# Substitutions in a nanobody against UPF0225 protein Asuc_0343

A lone arginine sat among the tyrosines, tryptophans and acidic side chains of the binding site on the target, UPF0225 protein Asuc_0343 from Actinobacillus succinogenes. All structures and outcomes described here were computed, and none was measured.

Target sequence: MTALCPCQSGLDYADCCEPFHSFKTCPQTAEQLMRSRYCAYVLKNIDYVIQTTVPGQQAQLDKTLLQDWANDTSWTGLQIVRHQPAVSKIHSKVEFNAFFKVNDEKQTHNENSLFVKIDGRWYFVDSTVELPNQKHPCLCGSGKKFKHCCGAYL

Starting nanobody: EVQLVESGGGLVQPGRSLTLSCAASGFTYRVPEIGWYRQAPGKQRELVAAIEGEEITYADSVKGRFTISRDNAKNSIYLQMNSLRPEDTALYYCARKVLLEIGSFFVWGQGTQVTVSS

A model of the two together, with the target as the first chain:
Amino acid sequence: MTALCPCQSGLDYADCCEPFHSFKTCPQTAEQLMRSRYCAYVLKNIDYVIQTTVPGQQAQLDKTLLQDWANDTSWTGLQIVRHQPAVSKIHSKVEFNAFFKVNDEKQTHNENSLFVKIDGRWYFVDSTVELPNQKHPCLCGSGKKFKHCCGAYL
Amino acid sequence: EVQLVESGGGLVQPGRSLTLSCAASGFTYRVPEIGWYRQAPGKQRELVAAIEGEEITYADSVKGRFTISRDNAKNSIYLQMNSLRPEDTALYYCARKVLLEIGSFFVWGQGTQVTVSS
């Protein structure tokens, strides 16, 4: 495949996100994971988006809604603003701008996303769905209270 | 499945009042903005009233006459429309802005018709 990767890395898709989407390898950093998830949305691969979200949150995701949204959205770019690779031993943050069009008007979505490492793999922590109460077990399965784990970095 | 269902529209005389209701269901995502929009025949859809966080916005044409409110327990928003005028005649839509990881979009109801005439 000779096409440039939609993730805006400057690499061909085959040398960038395709190995992640095919589960041949896994992202080694939260930034790689973020780029691969953006790329998955552009390519309408919602299964990858779901599978790379913290397992404890996956049942809350509405696959049909995400698929319809991906089908109807024209993303036009991604810019990594800041990557904090180690806000804890298992947490990383990536701030980015995602560019898209609504009715031919450019829109920008800025987010500073949290990622957590679970059993050696990075996962996106989705703050757009219901989160645990502060004193309840963390959504990542660590056994810590949410406020002392993922919740501390949201 | 996310749904917005409007009700309360009808035919009324000028100067009268109506209350529109919108019930939401199936939303598991963060919704930073909720509101009412309207579209008269041959015109573009326009904002009537919106709630974003604790801030409320009204179109200039309805300020002082319309009031938006919300009931979180019923997952509903309302539009109290007083001193109705013929120019308020339109299809009124409830809308919710859904925020997602790399963007946002609006979910719309099917609309409820309000007709103000003698």
């Amino acid at each position: 495949m000779t096409a440039l990767c939609p993730c805006q890395s400057g690499l061909d898709y085959a040398d960038c996100c395709e190995p992640f989407h095919s589960f041949k390898t896994c992202p080694q950093t939260a930034e790689q994971l973020m780029r691969s998830r953006y790329c998955a949305y552009v390519l309408k691969n919602i299964d990858y988006v779901i599978q790379t979200t913290v397992p404890g949150q996956q049942a809350q995701l509405d696959k049909t809604l995400l698929q319809d949204w991906a089908n109807d959205t024209s993303w036009t770019g991604l810019q990594i603003v800041r990557h904090q690779p180690a806000v804890s031993k298992i947490h990383s943050k990536v701030e980015f701008n995602a560019f898209f069009k609504v009715n031919d008007e450019k829109q920008t979505h800025n987010e500073n996303s949290l990622f957590v490492k679970i059993d050696g793999r990075w996962y996106f922590v989705d703050s757009t769905v219901e989160l645990p109460n502060q004193k309840h077990p963390c959504l990542c399965g660590s056994g810590k209270k949410f406020k002392h784990c993922c919740g501390a970095y949201l | 499945e996310v749904q917005l269902v409007e009700s309360g529209g009808g035919l009324v005389q000028p100067g009268r009042s109506l209350t529109l209701s919108c019930a939401a269901s199936g939303f598991t995502y963060r919704v930073p903005e909720i509101g009412w929009y309207r579209q008269a025949p041959g015109k573009q859809r326009e904002l009537v009233a919106a709630i974003e966080g604790e801030e409320i916005t009204y179109a200039d044409s309805v300020k002082g006459r319309f009031t938006i409110s919300r009931d979180n327990a019923k997952n509903s928003i309302y539009l109290q429309m007083n001193s109705l005028r013929p120019e308020d005649t339109a299809l009124y839509y409830c809308a919710r802005k859904v925020l997602l990881e790399i963007g946002s979009f609006f979910v719309w109801g099917q609309g409820t018709q309000v007709t103000v005439s003698s």

Numbering runs sequentially along each chain, without an antibody scheme. Each variant was built on and compared with the best design so far, called the reference.

In the starting model, the binder's CDR3 placed Glu101 against target Arg37, Ile102 in an aromatic pocket, and Leu100 and Phe105 along the helix bearing target Trp69. From CDR1, Tyr29 and Arg30 met the loop around target Thr128.

## Glu101Leu

With Glu101Leu in CDR3, the modelled interface deteriorated sharply. The glutamate had formed a salt bridge with target Arg37, hydrogen-bonded to Tyr41 and rested against Phe124, while its backbone bonded to target His109. Leucine has similar bulk but no charge or side-chain hydrogen bonding, which probably explains why the nanobody could no longer be placed reliably.

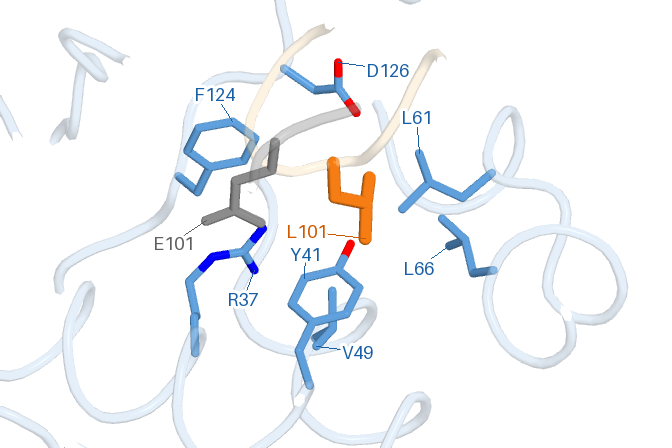
Glu101Leu, with the old side chain in gray, the new one in orange, and target residues including Arg37, Tyr41 and Phe124 in blue. Throughout, dashed lines are the polar contacts of just the one model drawn; the description keeps to bonds found in a majority of the models.

## Glu101Val

Glu101Val also made the modelled interface much worse, leaving no dependable binding arrangement. Valine is shorter than leucine and branches nearer the backbone, but it offers target Arg37 and Tyr41 no polar partner either. Similar results from two hydrophobic shapes pointed to the missing carboxylate as the likely cause.

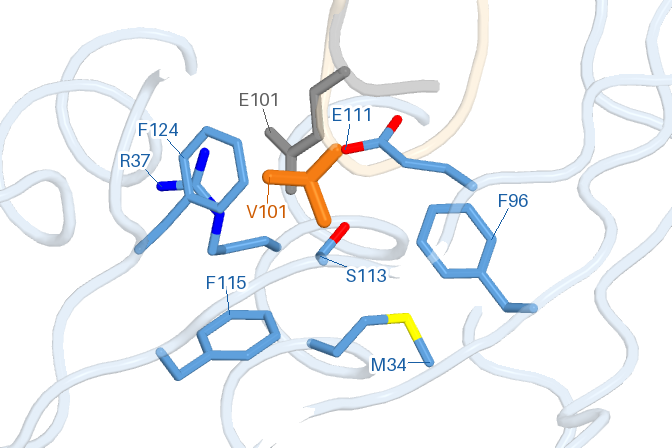
Glu101Val, shown with target Met34, Arg37, Glu111 and Phe124.

## Glu101Asp

The modelled interface probably deteriorated with Glu101Asp. Aspartate retained the salt bridge to target Arg37 and the hydrogen bond to Tyr41, but the backbone bond to His109 disappeared. Binder Arg30 gained contacts with target Val129 and Glu130, and binder Leu99 a backbone bond to target Thr128.

Keeping the charge seemed to preserve the binding mode, while glutamate's extra methylene may have let side chain and backbone reach their partners together. Glu101 stayed.

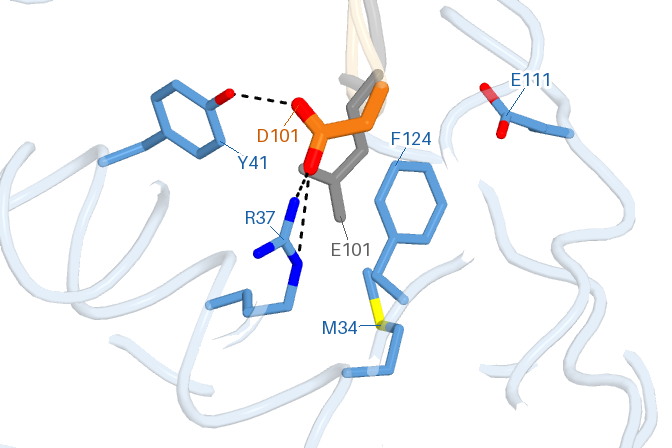
Glu101Asp beside target Arg37, Tyr41 and Phe124.

## Tyr29Thr/Ser104Met

Combining Tyr29Thr in CDR1 with Ser104Met in CDR3 caused a large deterioration in the modelled interface. Tyr29 had hydrogen-bonded to the backbone of target Asp62 and lain against that residue, Leu65, Thr128 and Val129. Binder Ser104 had only grazed target Trp69 and Phe100.

No trustworthy complex emerged. Threonine may have been too short to replace the ring, or methionine too large for its position, and this variant could not separate the two effects.

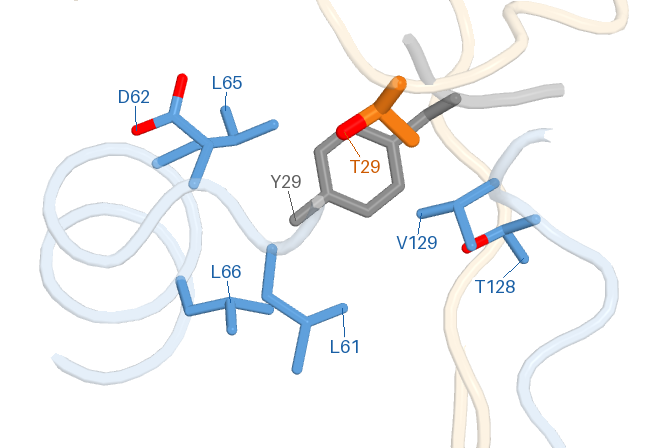
Tyr29Thr, with target Asp62, Leu65, Thr128 and Val129.

## Thr28Leu/Ile102Val

Thr28Leu/Ile102Val left the modelled interface essentially unchanged. CDR1 position 28 remained peripheral, skimming target Gln60 and the Thr128 loop. Valine, one carbon smaller than isoleucine, kept the contacts with target Tyr38, Tyr41, Trp69, Trp75 and Phe96, along with the backbone bond to Trp75.

Among other shifts, binder Arg30 gained a salt bridge to target Glu111, while binder Tyr29 lost its packing against target Thr128 and Val129. Gains and losses may have cancelled, and the starting design remained the reference.

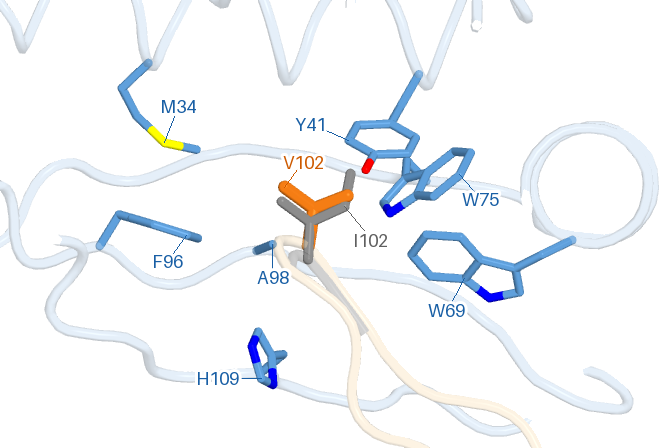
Ile102Val among target Tyr41, Trp69, Trp75 and Phe96.

## Ile102Met/Gly103Thr

The neighbouring CDR3 substitutions Ile102Met/Gly103Thr made the modelled interface deteriorate. Ile102 had occupied the aromatic pocket, with Gly103 lightly brushing target Trp69, Phe100 and His109. The variant's placement was too uncertain to assign new contacts. A longer, more flexible methionine might have fitted poorly, or threonine might have restricted a bend that glycine allowed.

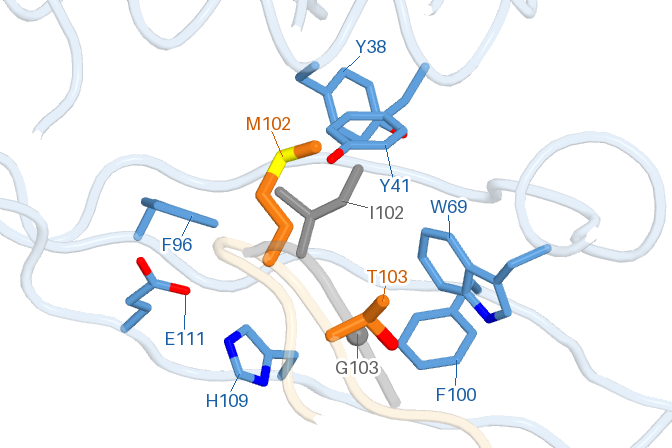
Ile102Met/Gly103Thr, with target Tyr38, Trp69, Phe100 and His109.

## Leu100Trp

After Leu100Trp in CDR3, the modelled interface deteriorated severely. Leucine had nestled against target Leu66 and Trp69, whereas the tryptophan variant found no convincing position on the target. Both side chains suit hydrophobic surfaces, so the likely problem was too little room for the broad, rigid indole.

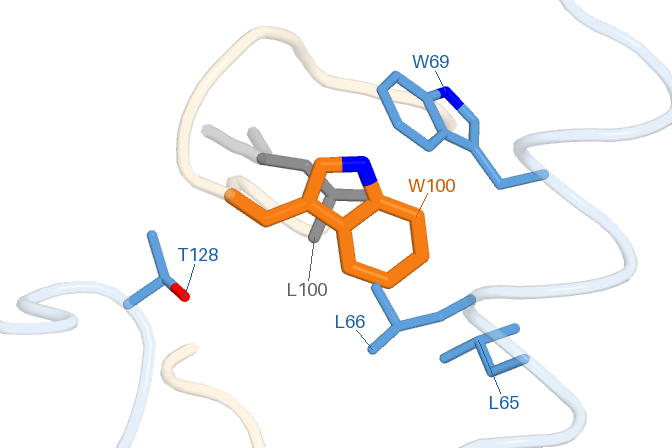
Leu100Trp next to target Leu65, Leu66, Trp69 and Thr128.

## Tyr29Ser

Tyr29Ser on its own worsened the modelled interface, and no reliable complex was predicted. Serine retains a hydroxyl but lacks the ring that had spanned target Leu65 and the Thr128 loop. Taken with the earlier threonine variant, this suggested that a small polar residue could not supply the reach and surface of tyrosine.

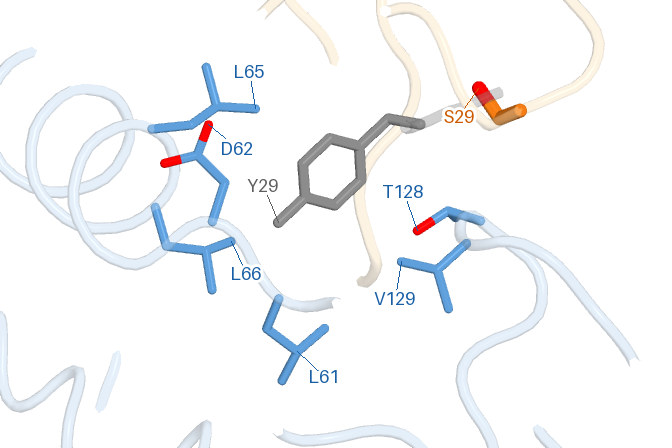
Tyr29Ser, shown with target Leu61, Asp62, Leu65 and Val129.

## Ile102Val/Phe105Tyr

The modelled interface improved with Ile102Val/Phe105Tyr, which became the reference. Like phenylalanine, binder Tyr105 lay against target Leu65 and Trp69, but it also reached Asp68 and Asp72 and hydrogen-bonded to the latter. Binder Val102 kept target Trp69 and Trp75 and added His109, while giving up the other pocket contacts and the backbone bond.

The new hydroxyl was a plausible source of the gain, since it suited the acidic edge of a hydrophobic patch, although this pair alone could not establish that.

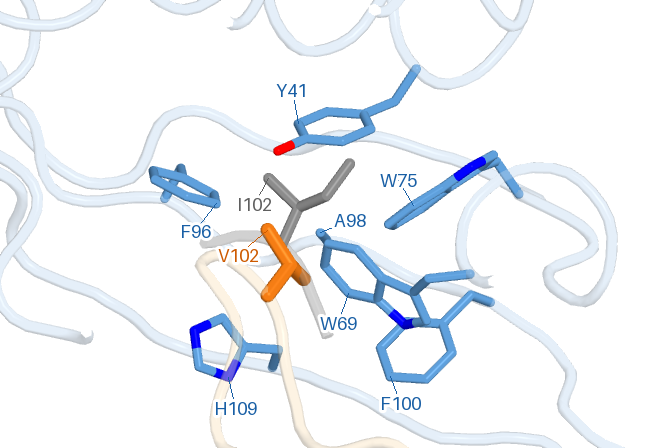
Ile102Val, with target Trp69, Trp75, Phe96 and His109.

## Tyr105Phe

Reverting with Tyr105Phe, while keeping Val102, caused the modelled interface to deteriorate. The ring still met target Leu65 and Trp69 but lost Asp68 and Asp72, including the hydrogen bond. Elsewhere, CDR3 gained some contacts while CDR1 and the framework lost others.

Because only the hydroxyl had been removed, this variant isolated its contribution, most likely made through target Asp72. Tyr105 was retained.

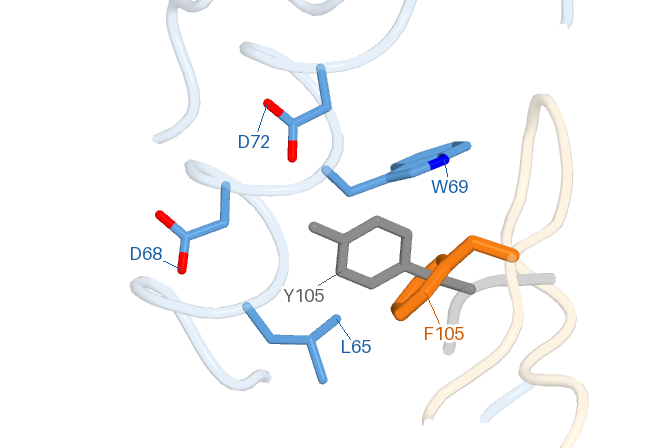
Tyr105Phe alongside target Leu65, Asp68, Trp69 and Asp72.

## Val102Gly

With Val102Gly, the modelled interface was neither clearly better nor worse, but the nanobody docked differently. Valine's contacts with target Trp69, Trp75 and His109 gave way to hydrogen bonds from the glycine backbone to target Glu111 and Ser127.

The new arrangement may have compensated for the missing side chain, so the result did not show that the pocket could be left empty in the original orientation. The reference kept Val102.

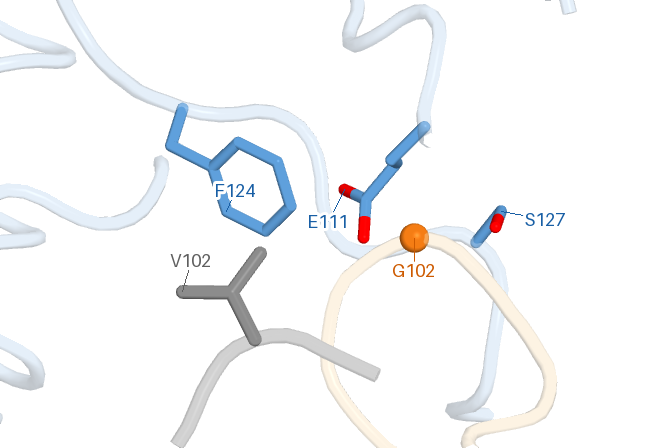
Val102Gly, with the old binder laid onto the new pose beside target Glu111, Phe124 and Ser127.

## Glu101Ser/Tyr105His

A steep deterioration of the modelled interface followed Glu101Ser/Tyr105His, with no credible docking. Serine could not replace the salt bridge to target Arg37, and histidine offered a smaller ring with less reach toward target Asp72. Earlier variants made both losses plausible causes, but their shares here were unknown.

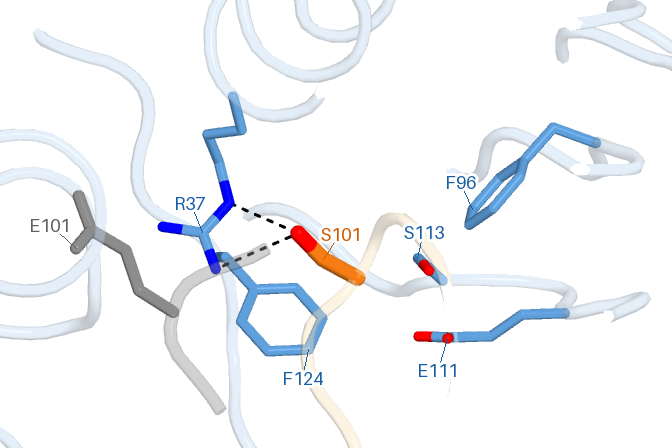
Glu101Ser, with the old binder superimposed on the new pose near target Arg37, Glu111 and Phe124.

## Leu99Asn

Leu99Asn in CDR3 improved the modelled interface and was carried forward. Neither side chain made more than glancing contact with target Thr128, so direct interactions did not explain the result.

Nearby, binder Leu100 gained a backbone bond to target His109, and binder Val102 recovered its contact with target Tyr41 and backbone bond to Trp75. Val102 lost its contact with target His109, as did binder Thr28 with target Gln60, and binder Val2 lost a backbone bond to target Asp62. Asparagine may have favored a loop shape that seated its neighbours better.

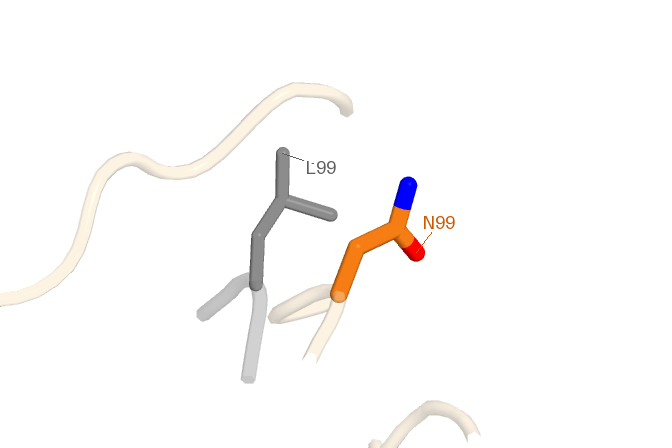
Leu99Asn, with no target residue close enough to be drawn.

## Val98Leu

The modelled interface improved with Val98Leu, making this variant the reference. Near the base of CDR3, valine had made no consistent target contact, and the longer leucine only just reached target Leu65. Binder Leu100 meanwhile lost its contact with target Leu66. These small changes did not account for the gain, though leucine might have supported the loop internally.

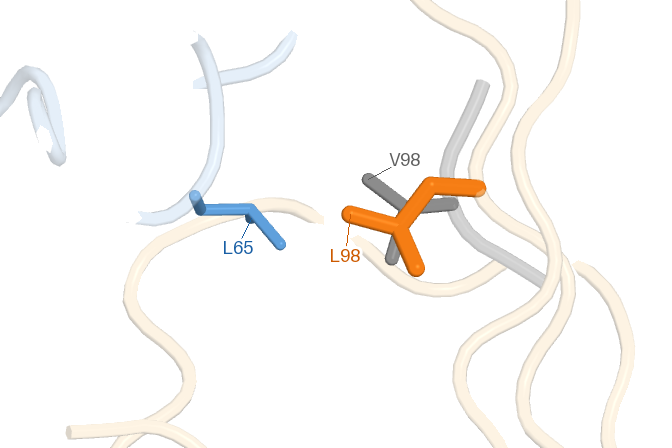
Val98Leu near target Leu65.

## Val98Leu/Leu99Asn/Ile102Val/Phe105Tyr

The best design overall carried Val98Leu/Leu99Asn/Ile102Val/Phe105Tyr. Its modelled interface was greatly improved over the start and was predicted with confidence.

Final nanobody: EVQLVESGGGLVQPGRSLTLSCAASGFTYRVPEIGWYRQAPGKQRELVAAIEGEEITYADSVKGRFTISRDNAKNSIYLQMNSLRPEDTALYYCARKLNLEVGSYFVWGQGTQVTVSS

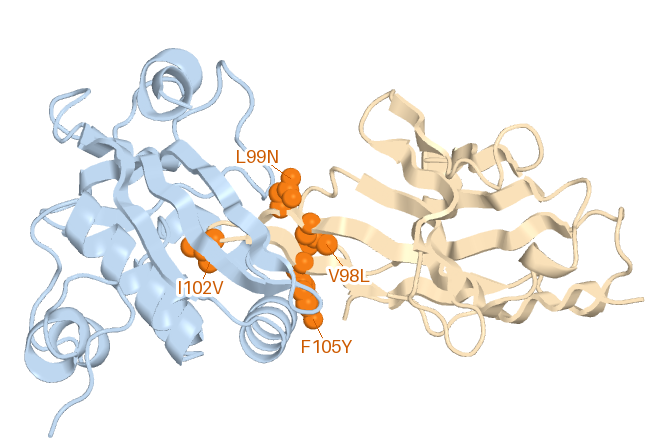
The whole final complex, with the target in pale blue, the binder in pale orange and the side chains that differ from the start as orange spheres.

## What the predictions favored

The predictions favored glutamate at binder position 101, pairing with target Arg37 and Tyr41, with aspartate probably a poorer substitute. Beside it, a compact branched residue at 102, valine or isoleucine, suited the aromatic pocket. Tyrosine at 105 was preferred to phenylalanine, apparently because it both covered target Trp69 and hydrogen-bonded to Asp72.

Around that core, the models favored leucine at binder position 100 against target Trp69, and tyrosine at 29 between target Leu65 and the Thr128 loop. Binder Leu98 and Asn99 helped despite little direct contact, perhaps by shaping CDR3.

The predictions argued against removing the charge at 101, putting a small polar residue at 29, enlarging 100 to tryptophan, or combining methionine at 102 with threonine at 103.